Minibinder recognition of an HTH merR-type domain-containing protein

Target, an HTH merR-type domain-containing protein: MLPIDQVAKLSGVASSALRYYERVGLIEEGPKIRGKRHYPRDVLDRLSMIRTCQNIGFSLTEISSLLDEAEESGGSWQEIAARRRACIQREIEERQAWLDTLNSTLACGCPQLVKCPQVEGCPLMTIAPNT

Starting binder: PRVSEADLARAERLADEIYEVVKDLPSNSPPGQKFFDFESRLMIIIDPEDEEAYQAYANDPALLQRLLDESEQELEELRRAAAQ

The predicted pose of the binder on its target:
Amino acid sequence: MLPIDQVAKLSGVASSALRYYERVGLIEEGPKIRGKRHYPRDVLDRLSMIRTCQNIGFSLTEISSLLDEAEESGGSWQEIAARRRACIQREIEERQAWLDTLNSTLACGCPQLVKCPQVEGCPLMTIAPNT
Amino acid sequence: PRVSEADLARAERLADEIYEVVKDLPSNSPPGQKFFDFESRLMIIIDPEDEEAYQAYANDPALLQRLLDESEQELEELRRAAAQ
Repeated sequence: MLPIDQVAKLSGVASSALRYYERVGLIEEGPKIRGKRHYPRDVLDRLSMIRTCQNIGFSLTEISSLLDEAEESGGSWQEIAARRRACIQREIEERQAWLDTLNSTLACGCPQLVKCPQVEGCPLMTIAPNT
Repeated sequence: PRVSEADLARAERLADEIYEVVKDLPSNSPPGQKFFDFESRLMIIIDPEDEEAYQAYANDPALLQRLLDESEQELEELRRAAAQ
């Protein structure tokens, strides 16, 4: 059992944020020992997983589902992860297309962007957003 | 000094309402990050573990009201944006 101050120091998560995670059920309630809240040492691994999932872009609800289904497979955590993977892959593909467009535009040699796109097939003329 | 019962109840309500709005938002988005900061600061008074931080709010009513007012204002703006 580690006191909340030490968990905060080791994890880089503020004590108030640890209490928030506990309030919303992302970590288990920590008992008070001599008036100070304590958590099992494995809370550090759980906090690391929570932060990684947040960085990846999962919602708090999705993080709860991913972490609480680690052993049993209803397919639920796999579906959540696969959906986010697909979103990230599509975002990469979109960014790559934007990069390819800029590379082609820069290779065009036009003296001014707005006055002389190569008429037919200018890369900037093909990325209009869907309306 | 201690935070009034009314301000504590307001903080608890705000923390719960903010969670209900943001729990399904991407955690790495600007709204998710902003409201995590508000939730964390509200917990300083809701369930204090740092007496010095708690007393900073309890001894400064203007600072406490600013936290509560800003939290509520941002929540209302988020709700309005989500509803359209």

All structures and binding effects described here were computed rather than measured, and should be read as predictions.

1. Pro26Gly + Glu39Arg weakened predicted binding relative to the starting binder, which remained the template for further mutation. In the loop after the binder's first helix, Pro26 had only grazed target Gly57 and Phe58, and glycine made similarly faint contact. In helix 2, Arg39 lay against target Tyr20 as the glutamate had, while binder Ser40 lost touch with target Ala17. A more flexible loop or the reversed charge could have been responsible, but the pair did not separate these effects.

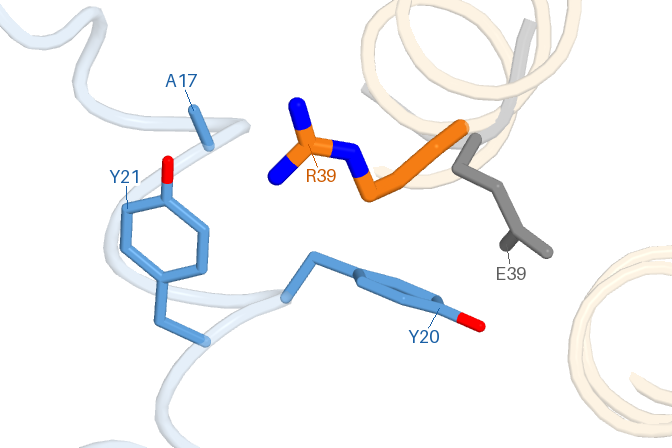
Glu39Arg beside target Ala17, Tyr20 and Tyr21, with the old side chain in gray, the new one in orange and target residues in blue. Each close-up shows one of several predicted models, with close polar atoms joined by dashes; some don't hold up in repeat predictions, and the text doesn't count them.

2. Asp47Glu was predicted to be advantageous, and this design became the template. In the loop after helix 2, the binder's aspartate had formed salt bridges with target Arg19 and Arg37. The longer glutamate stayed against Arg19 and kept only that bridge. Binder Glu49 meanwhile gained its own salt bridge to Arg19, and remained paired with Arg37 although it no longer rested against it. The benefit may have come from this rearrangement of charge pairs across the loop.

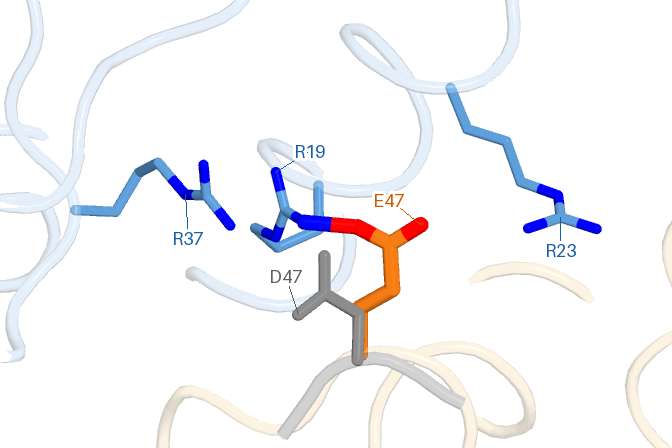
Asp47Glu with target Arg19, Arg23 and Arg37.

3. Asp16Gln + Glu49Gln scored far below the template. Binder Asp16, in helix 1, had been paired with target Arg23, whereas Gln16 found no lasting partner. Gln49 preserved the loop's contact with target Ile4 and Arg19 but lost the salt bridges to Arg19 and Arg37. A new bridge from binder Glu12 to Arg23 did not compensate. Neutralizing acids that faced target arginines was the likely cause, although the share of each mutation was unresolved.

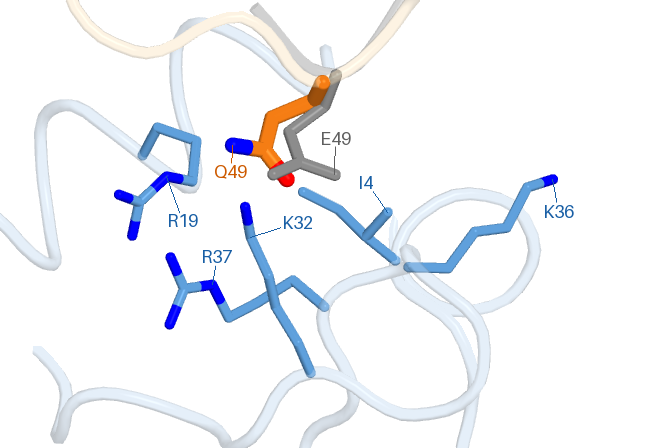
Glu49Gln among target Ile4, Arg19, Lys32, Lys36 and Arg37.

4. Tyr19His was predicted to be tolerated, scoring about level with the template, and was not carried forward. The tyrosine in binder helix 1 had leaned on target Val24 and Leu60. The smaller histidine kept Val24, gave up Leu60 and formed a hydrogen bond with target Tyr20. A polar gain seemed to offset a hydrophobic loss.

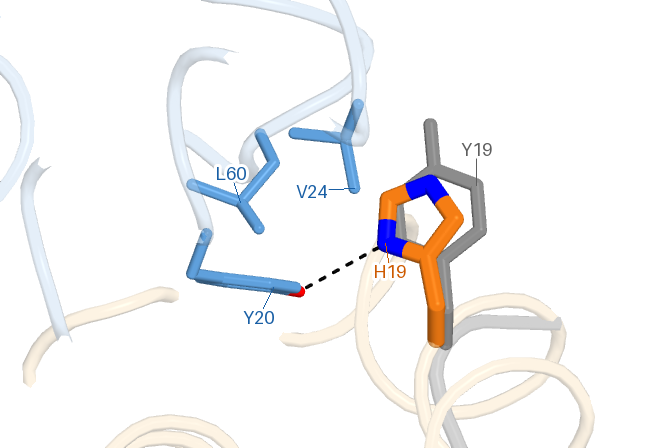
Tyr19His near target Tyr20, Val24 and Leu60.

5. With Pro26Glu, predicted binding was much weaker. Although the binder's proline had only brushed target Gly57 and Phe58, the mutant could not be placed reliably on the target, so its contacts offered no explanation. Proline restricts backbone rotation, and it may have held the loop in a shape suited to binding. That reading also fitted the glycine in design 1.

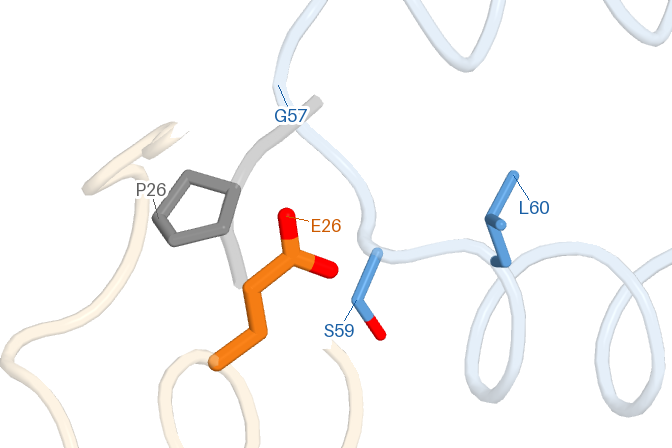
Pro26Glu laid onto the template's pose, with target Gly57, Ser59 and Leu60.

6. Phe36Asp + Ser40Ile, both in binder helix 2, scored below the template. Phe36 had nestled among target Ala17, Tyr20 and Tyr21, whereas aspartate made only glancing contact with Tyr20, Gln54 and Leu60. Ile40 retained the backbone hydrogen bond to target Ser16 and the contact with Ala17, and added packing against Ser16. Elsewhere, the backbone of binder Lys23 lost a hydrogen bond to target Ser59. Replacing an aromatic ring with a small charged group seemed the likelier liability, though neither mutation was tested alone.

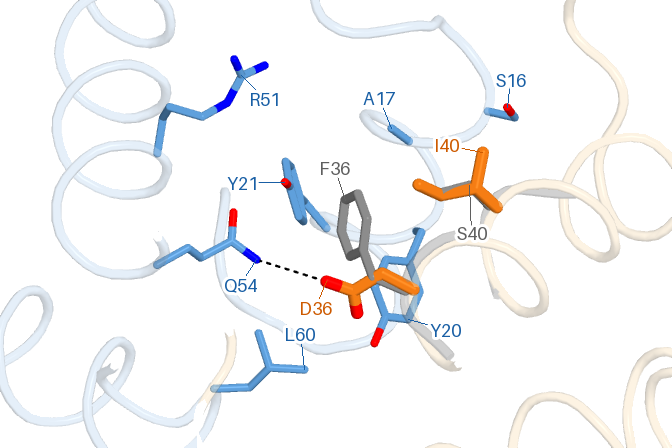
Phe36Asp + Ser40Ile with target residues including Ser16, Ala17, Tyr20 and Tyr21.

7. Lys23Pro was predicted to be severely damaging. At the end of binder helix 1, Lys23 had used its backbone to hydrogen-bond with target Ser59, Leu60 and Thr61. The proline design yielded no dependable bound arrangement. Because proline lacks an amide hydrogen and tends to distort helices, it plausibly disturbed the main-chain geometry on which those bonds relied.

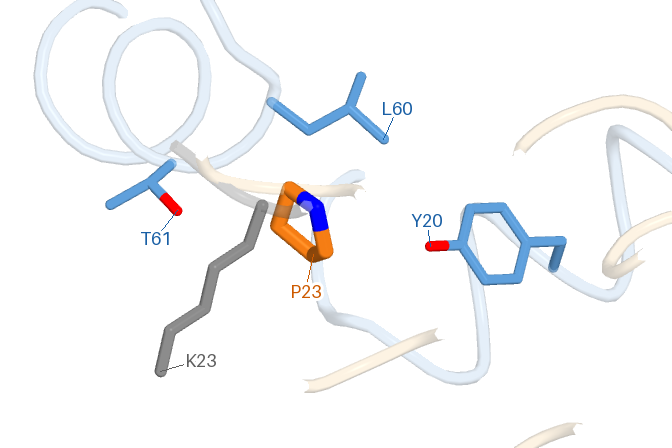
Lys23Pro beside target Tyr20, Leu60 and Thr61.

8. Asp24Leu + Phe36Tyr + Met43Leu fell far below the template. The binder's loop residue Asp24 had hydrogen-bonded to target Thr61. In helix 2, Phe36 had met target Ala17, Tyr20 and Tyr21, and Met43 had stretched across Ser16, Arg19, Tyr20 and Arg23. The mutations removed a hydrogen-bond acceptor, added a hydroxyl to the ring and exchanged a flexible chain for a branched one. With the position of the whole binder now uncertain, the loss could not be assigned to any one of them.

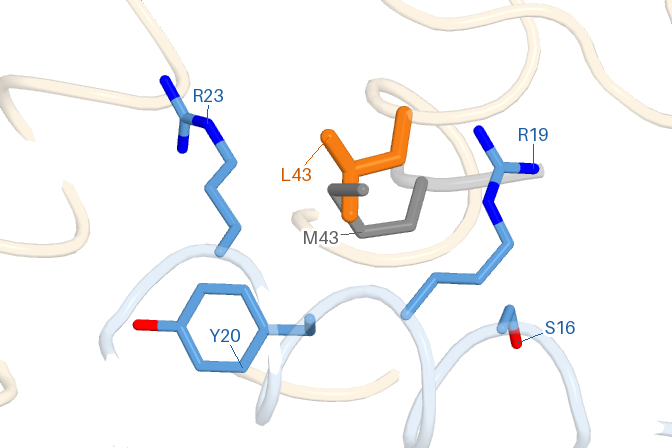
Met43Leu with target Ser16, Arg19, Tyr20 and Arg23.

9. For Lys23Asn + Glu47Lys, predicted binding was far weaker. In the template, the backbone of Lys23 had engaged the target segment around Leu60 and Thr61, and Glu47 had formed a salt bridge with target Arg19. No trustworthy complex emerged for the mutant. Asparagine might have altered the end of helix 1, or lysine might have been repelled by Arg19, but this design could not distinguish the two.

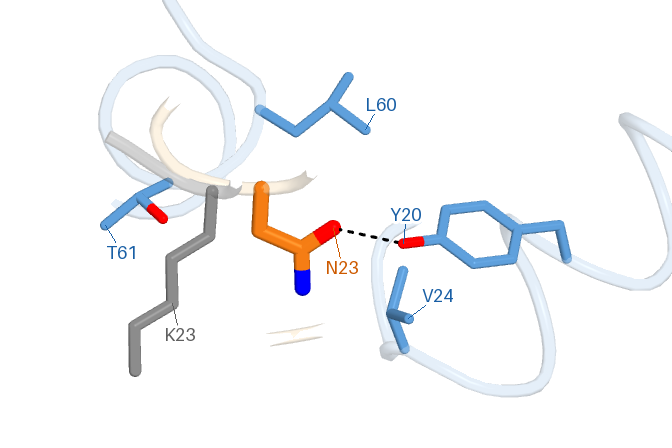
Lys23Asn near target Tyr20, Val24, Leu60 and Thr61.

10. Tyr19Phe + Glu49Trp was predicted to be highly damaging. Binder Phe19 maintained the contacts with target Val24 and Leu60 and added Tyr20. Trp49 left target Ile4 and Arg19 for Ser15 and Ser16, and the salt bridges to Arg19 and Arg37 disappeared. Binder Phe35 also came against target Tyr20, while binder Met43 parted from Ser16. Since phenylalanine preserved the existing packing, suspicion fell mainly on the loss of the glutamate.

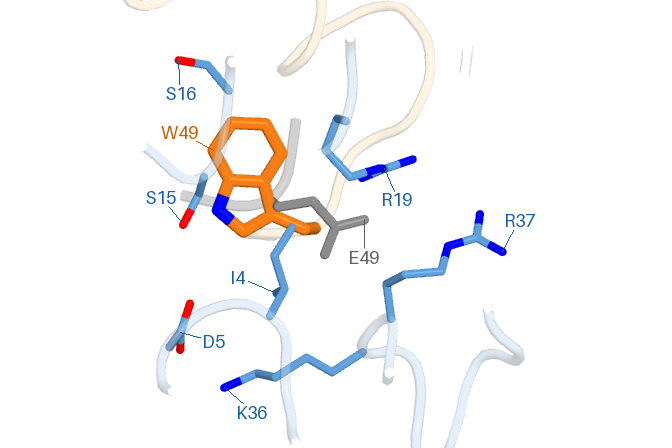
Glu49Trp with target residues including Ile4, Ser15, Ser16, Arg19 and Arg37.

11. Glu49Asp scored below the template. The shorter binder side chain still formed a salt bridge with target Arg19, but it lost the bridge to Arg37 and the close fit against Ile4 and Arg19. Its carboxylate also lay near the like charge of target Asp5. Negative charge alone was apparently insufficient here without the reach of glutamate.

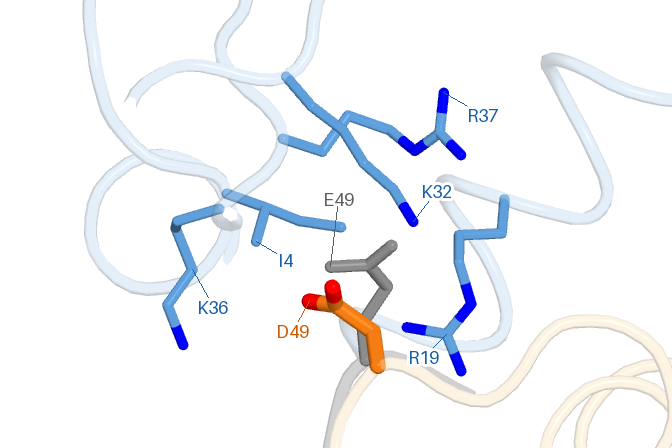
Glu49Asp among target Ile4, Arg19, Lys32, Lys36 and Arg37.

12. Asp24Pro + Glu47Asp gave weaker predicted binding. Binder Pro24 merely skimmed target Ser59 and Thr61, without the aspartate's hydrogen bond to Thr61. Asp47 kept its salt bridge to target Arg19 and recovered the one to Arg37, and binder Phe35 gained contact with target Tyr20. Both mutations may have contributed, since one removed a hydrogen bond and the other reversed the favorable change of design 2.

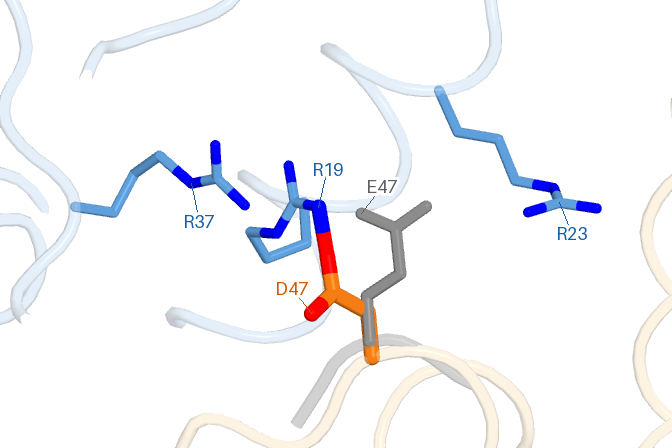
Glu47Asp beside target Arg19, Arg23 and Arg37.

13. Glu49Asn was predicted to be damaging. The neutral amide still lay against target Ile4 and Arg19 but could not form the salt bridges to Arg19 and Arg37. Aspartate had kept the charge without the packing, and asparagine now kept the packing without the charge. Together they suggested that binder position 49 needed both, consistent with the glutamine and tryptophan designs.

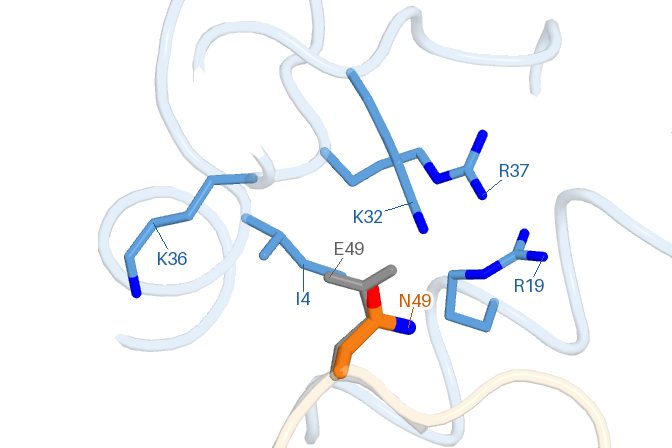
Glu49Asn with target Ile4, Arg19, Lys32, Lys36 and Arg37.

14. With Glu12Asp + Glu47Lys, predicted binding was stronger, and both mutations entered the template. In binder helix 1, Glu12 had scarcely reached target Arg23, whereas Asp12 engaged it through a salt bridge and a backbone hydrogen bond. Lys47 forfeited the bridge to target Arg19 and brought a like charge close to it, although it lay along both Arg19 and Arg23. The new interactions with Arg23 plausibly outweighed that cost, but neither mutation was isolated. Lysine was thus acceptable at position 47 in this setting, which pointed toward Lys23Asn as the difficulty in design 9.

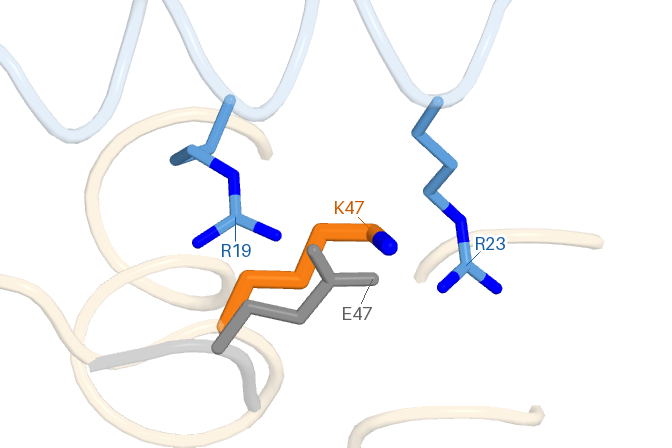
Glu47Lys near target Arg19 and Arg23.

15. Val22Thr + Ser40Val + Leu63Arg scored above the template and replaced it. Binder positions 22, in helix 1, and 63, in helix 4, had no persistent target contact before or after mutation. Val40 kept the backbone hydrogen bond to target Ser16 and the contact with Ala17, and also pressed against Ser16. Some interactions lapsed: binder Phe36 left target Ala17, binder Lys47 left target Arg23, and binder Glu49 lost its bridge to target Arg37. Valine's nonpolar bulk may have helped, but isoleucine had made the same contacts in the lower-scoring design 6, alongside Phe36Asp. Effects within the binder were also possible, and the contacts did not settle the cause.

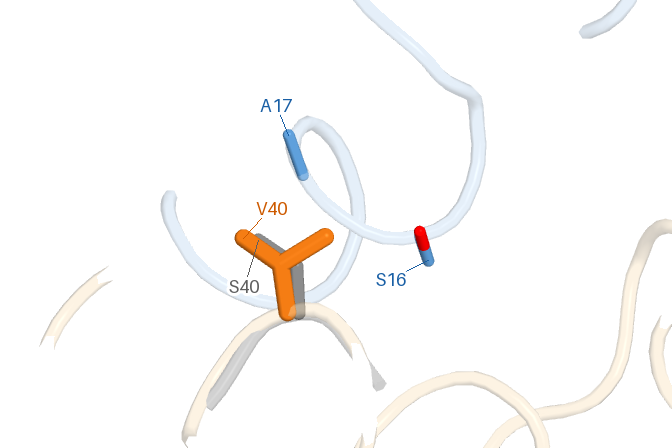
Ser40Val beside target Ser16 and Ala17.

16. Asp24Leu made predicted binding much weaker. Leucine's side chain could not replace the hydrogen bond between binder Asp24 and target Thr61, and the binder no longer had a well-defined position on the target. This mutation might therefore have sufficed to explain design 8, leaving the effects of Phe36Tyr and Met43Leu unknown. Taken with the proline in design 12, it suggested that the loop needed a polar partner for Thr61.

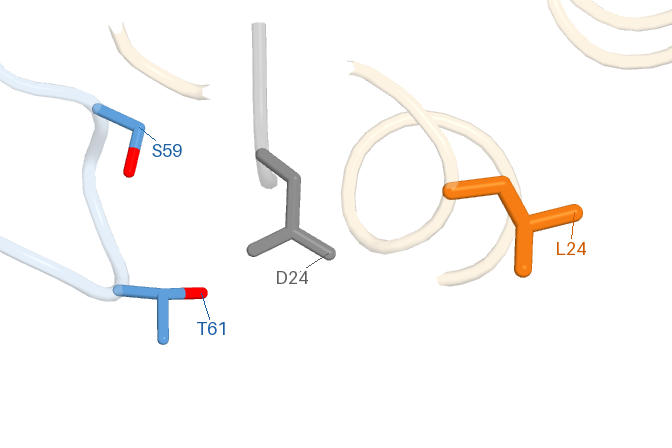
Asp24Leu laid onto the template's pose, with target Ser59 and Thr61.

17. Asn28Tyr + Glu39Leu scored far below the template. The binder's loop residue Asn28 had hydrogen-bonded to the backbone of target Asn55 and Ile56, but tyrosine retained only the contact with Gly57. In helix 2, Leu39 still rested on target Tyr20 but lacked the hydrogen bond that Glu39 made to it in this template. Packing apparently could not substitute for these polar interactions, although the cost at each site remained unknown.

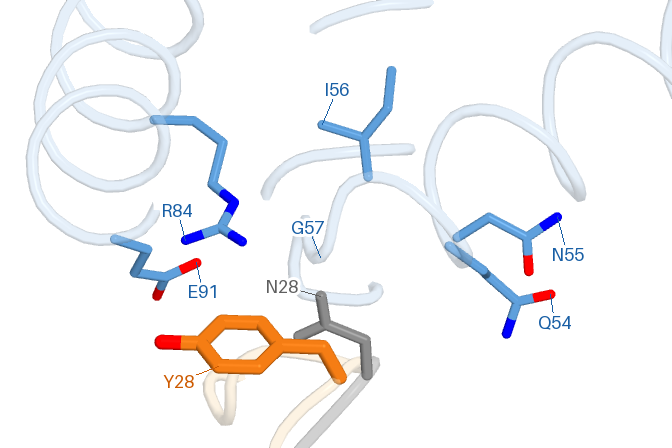
Asn28Tyr with target residues including Gln54, Asn55, Ile56 and Gly57.

Design 15 was the best overall, with a confidently modeled interface and much stronger predicted binding than the starting binder. Relative to that start, it carried Glu12Asp + Val22Thr + Ser40Val + Asp47Lys + Leu63Arg.

Final binder: PRVSEADLARADRLADEIYEVTKDLPSNSPPGQKFFDFEVRLMIIIKPEDEEAYQAYANDPARLQRLLDESEQELEELRRAAAQ

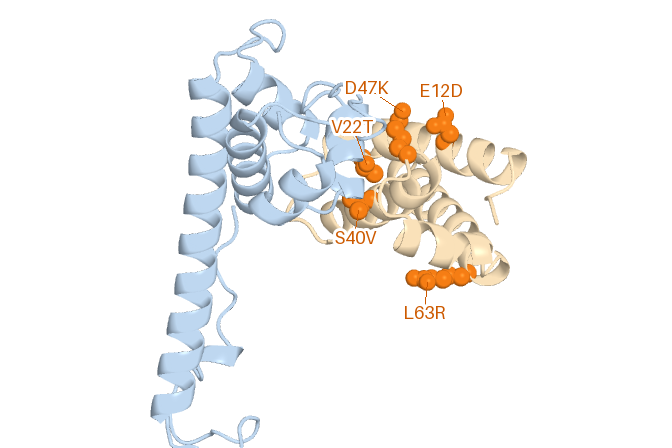
The whole final complex, with the target in pale blue, the binder in pale orange and the side chains that differ from the start as orange spheres.

Against this target, the predictions favored well-placed acids opposite the arginines. Binder Asp12 and Asp16 paired with target Arg23, and binder Glu49 paired with target Arg19 while lying against Ile4. Every design that shortened or neutralized Glu49 scored lower. Binder position 47 was more permissive: glutamate was preferred to aspartate, and lysine was accepted together with Asp12.

The predictions also favored nonpolar cover for the target surface around Tyr20. The binder supplied a ring at position 19 (tyrosine, or about equally histidine) against target Val24, and phenylalanine at 36 against target Tyr20 and Tyr21. Binder Val40 and Met43 extended the cover toward target Ser16, and binder Glu39 added a hydrogen bond to Tyr20. Support for these helix 2 residues came only from modeled contacts and combined mutations, as did the case against an acid at 36.

Finally, the predictions favored leaving the end of helix 1 and the following loop intact. There the binder's Lys23 backbone bonded to target Leu60 and Thr61, and the small polar binder residues Asp24, Ser27 and Asn28 bonded, respectively, to target Thr61, the Phe58 backbone and the backbone of Asn55 and Ile56. Binder Pro26 probably maintained the loop's shape. Proline at 23, leucine at 24 and glutamate at 26 were each enough to cause a large predicted loss, and were the clearest mutations to avoid.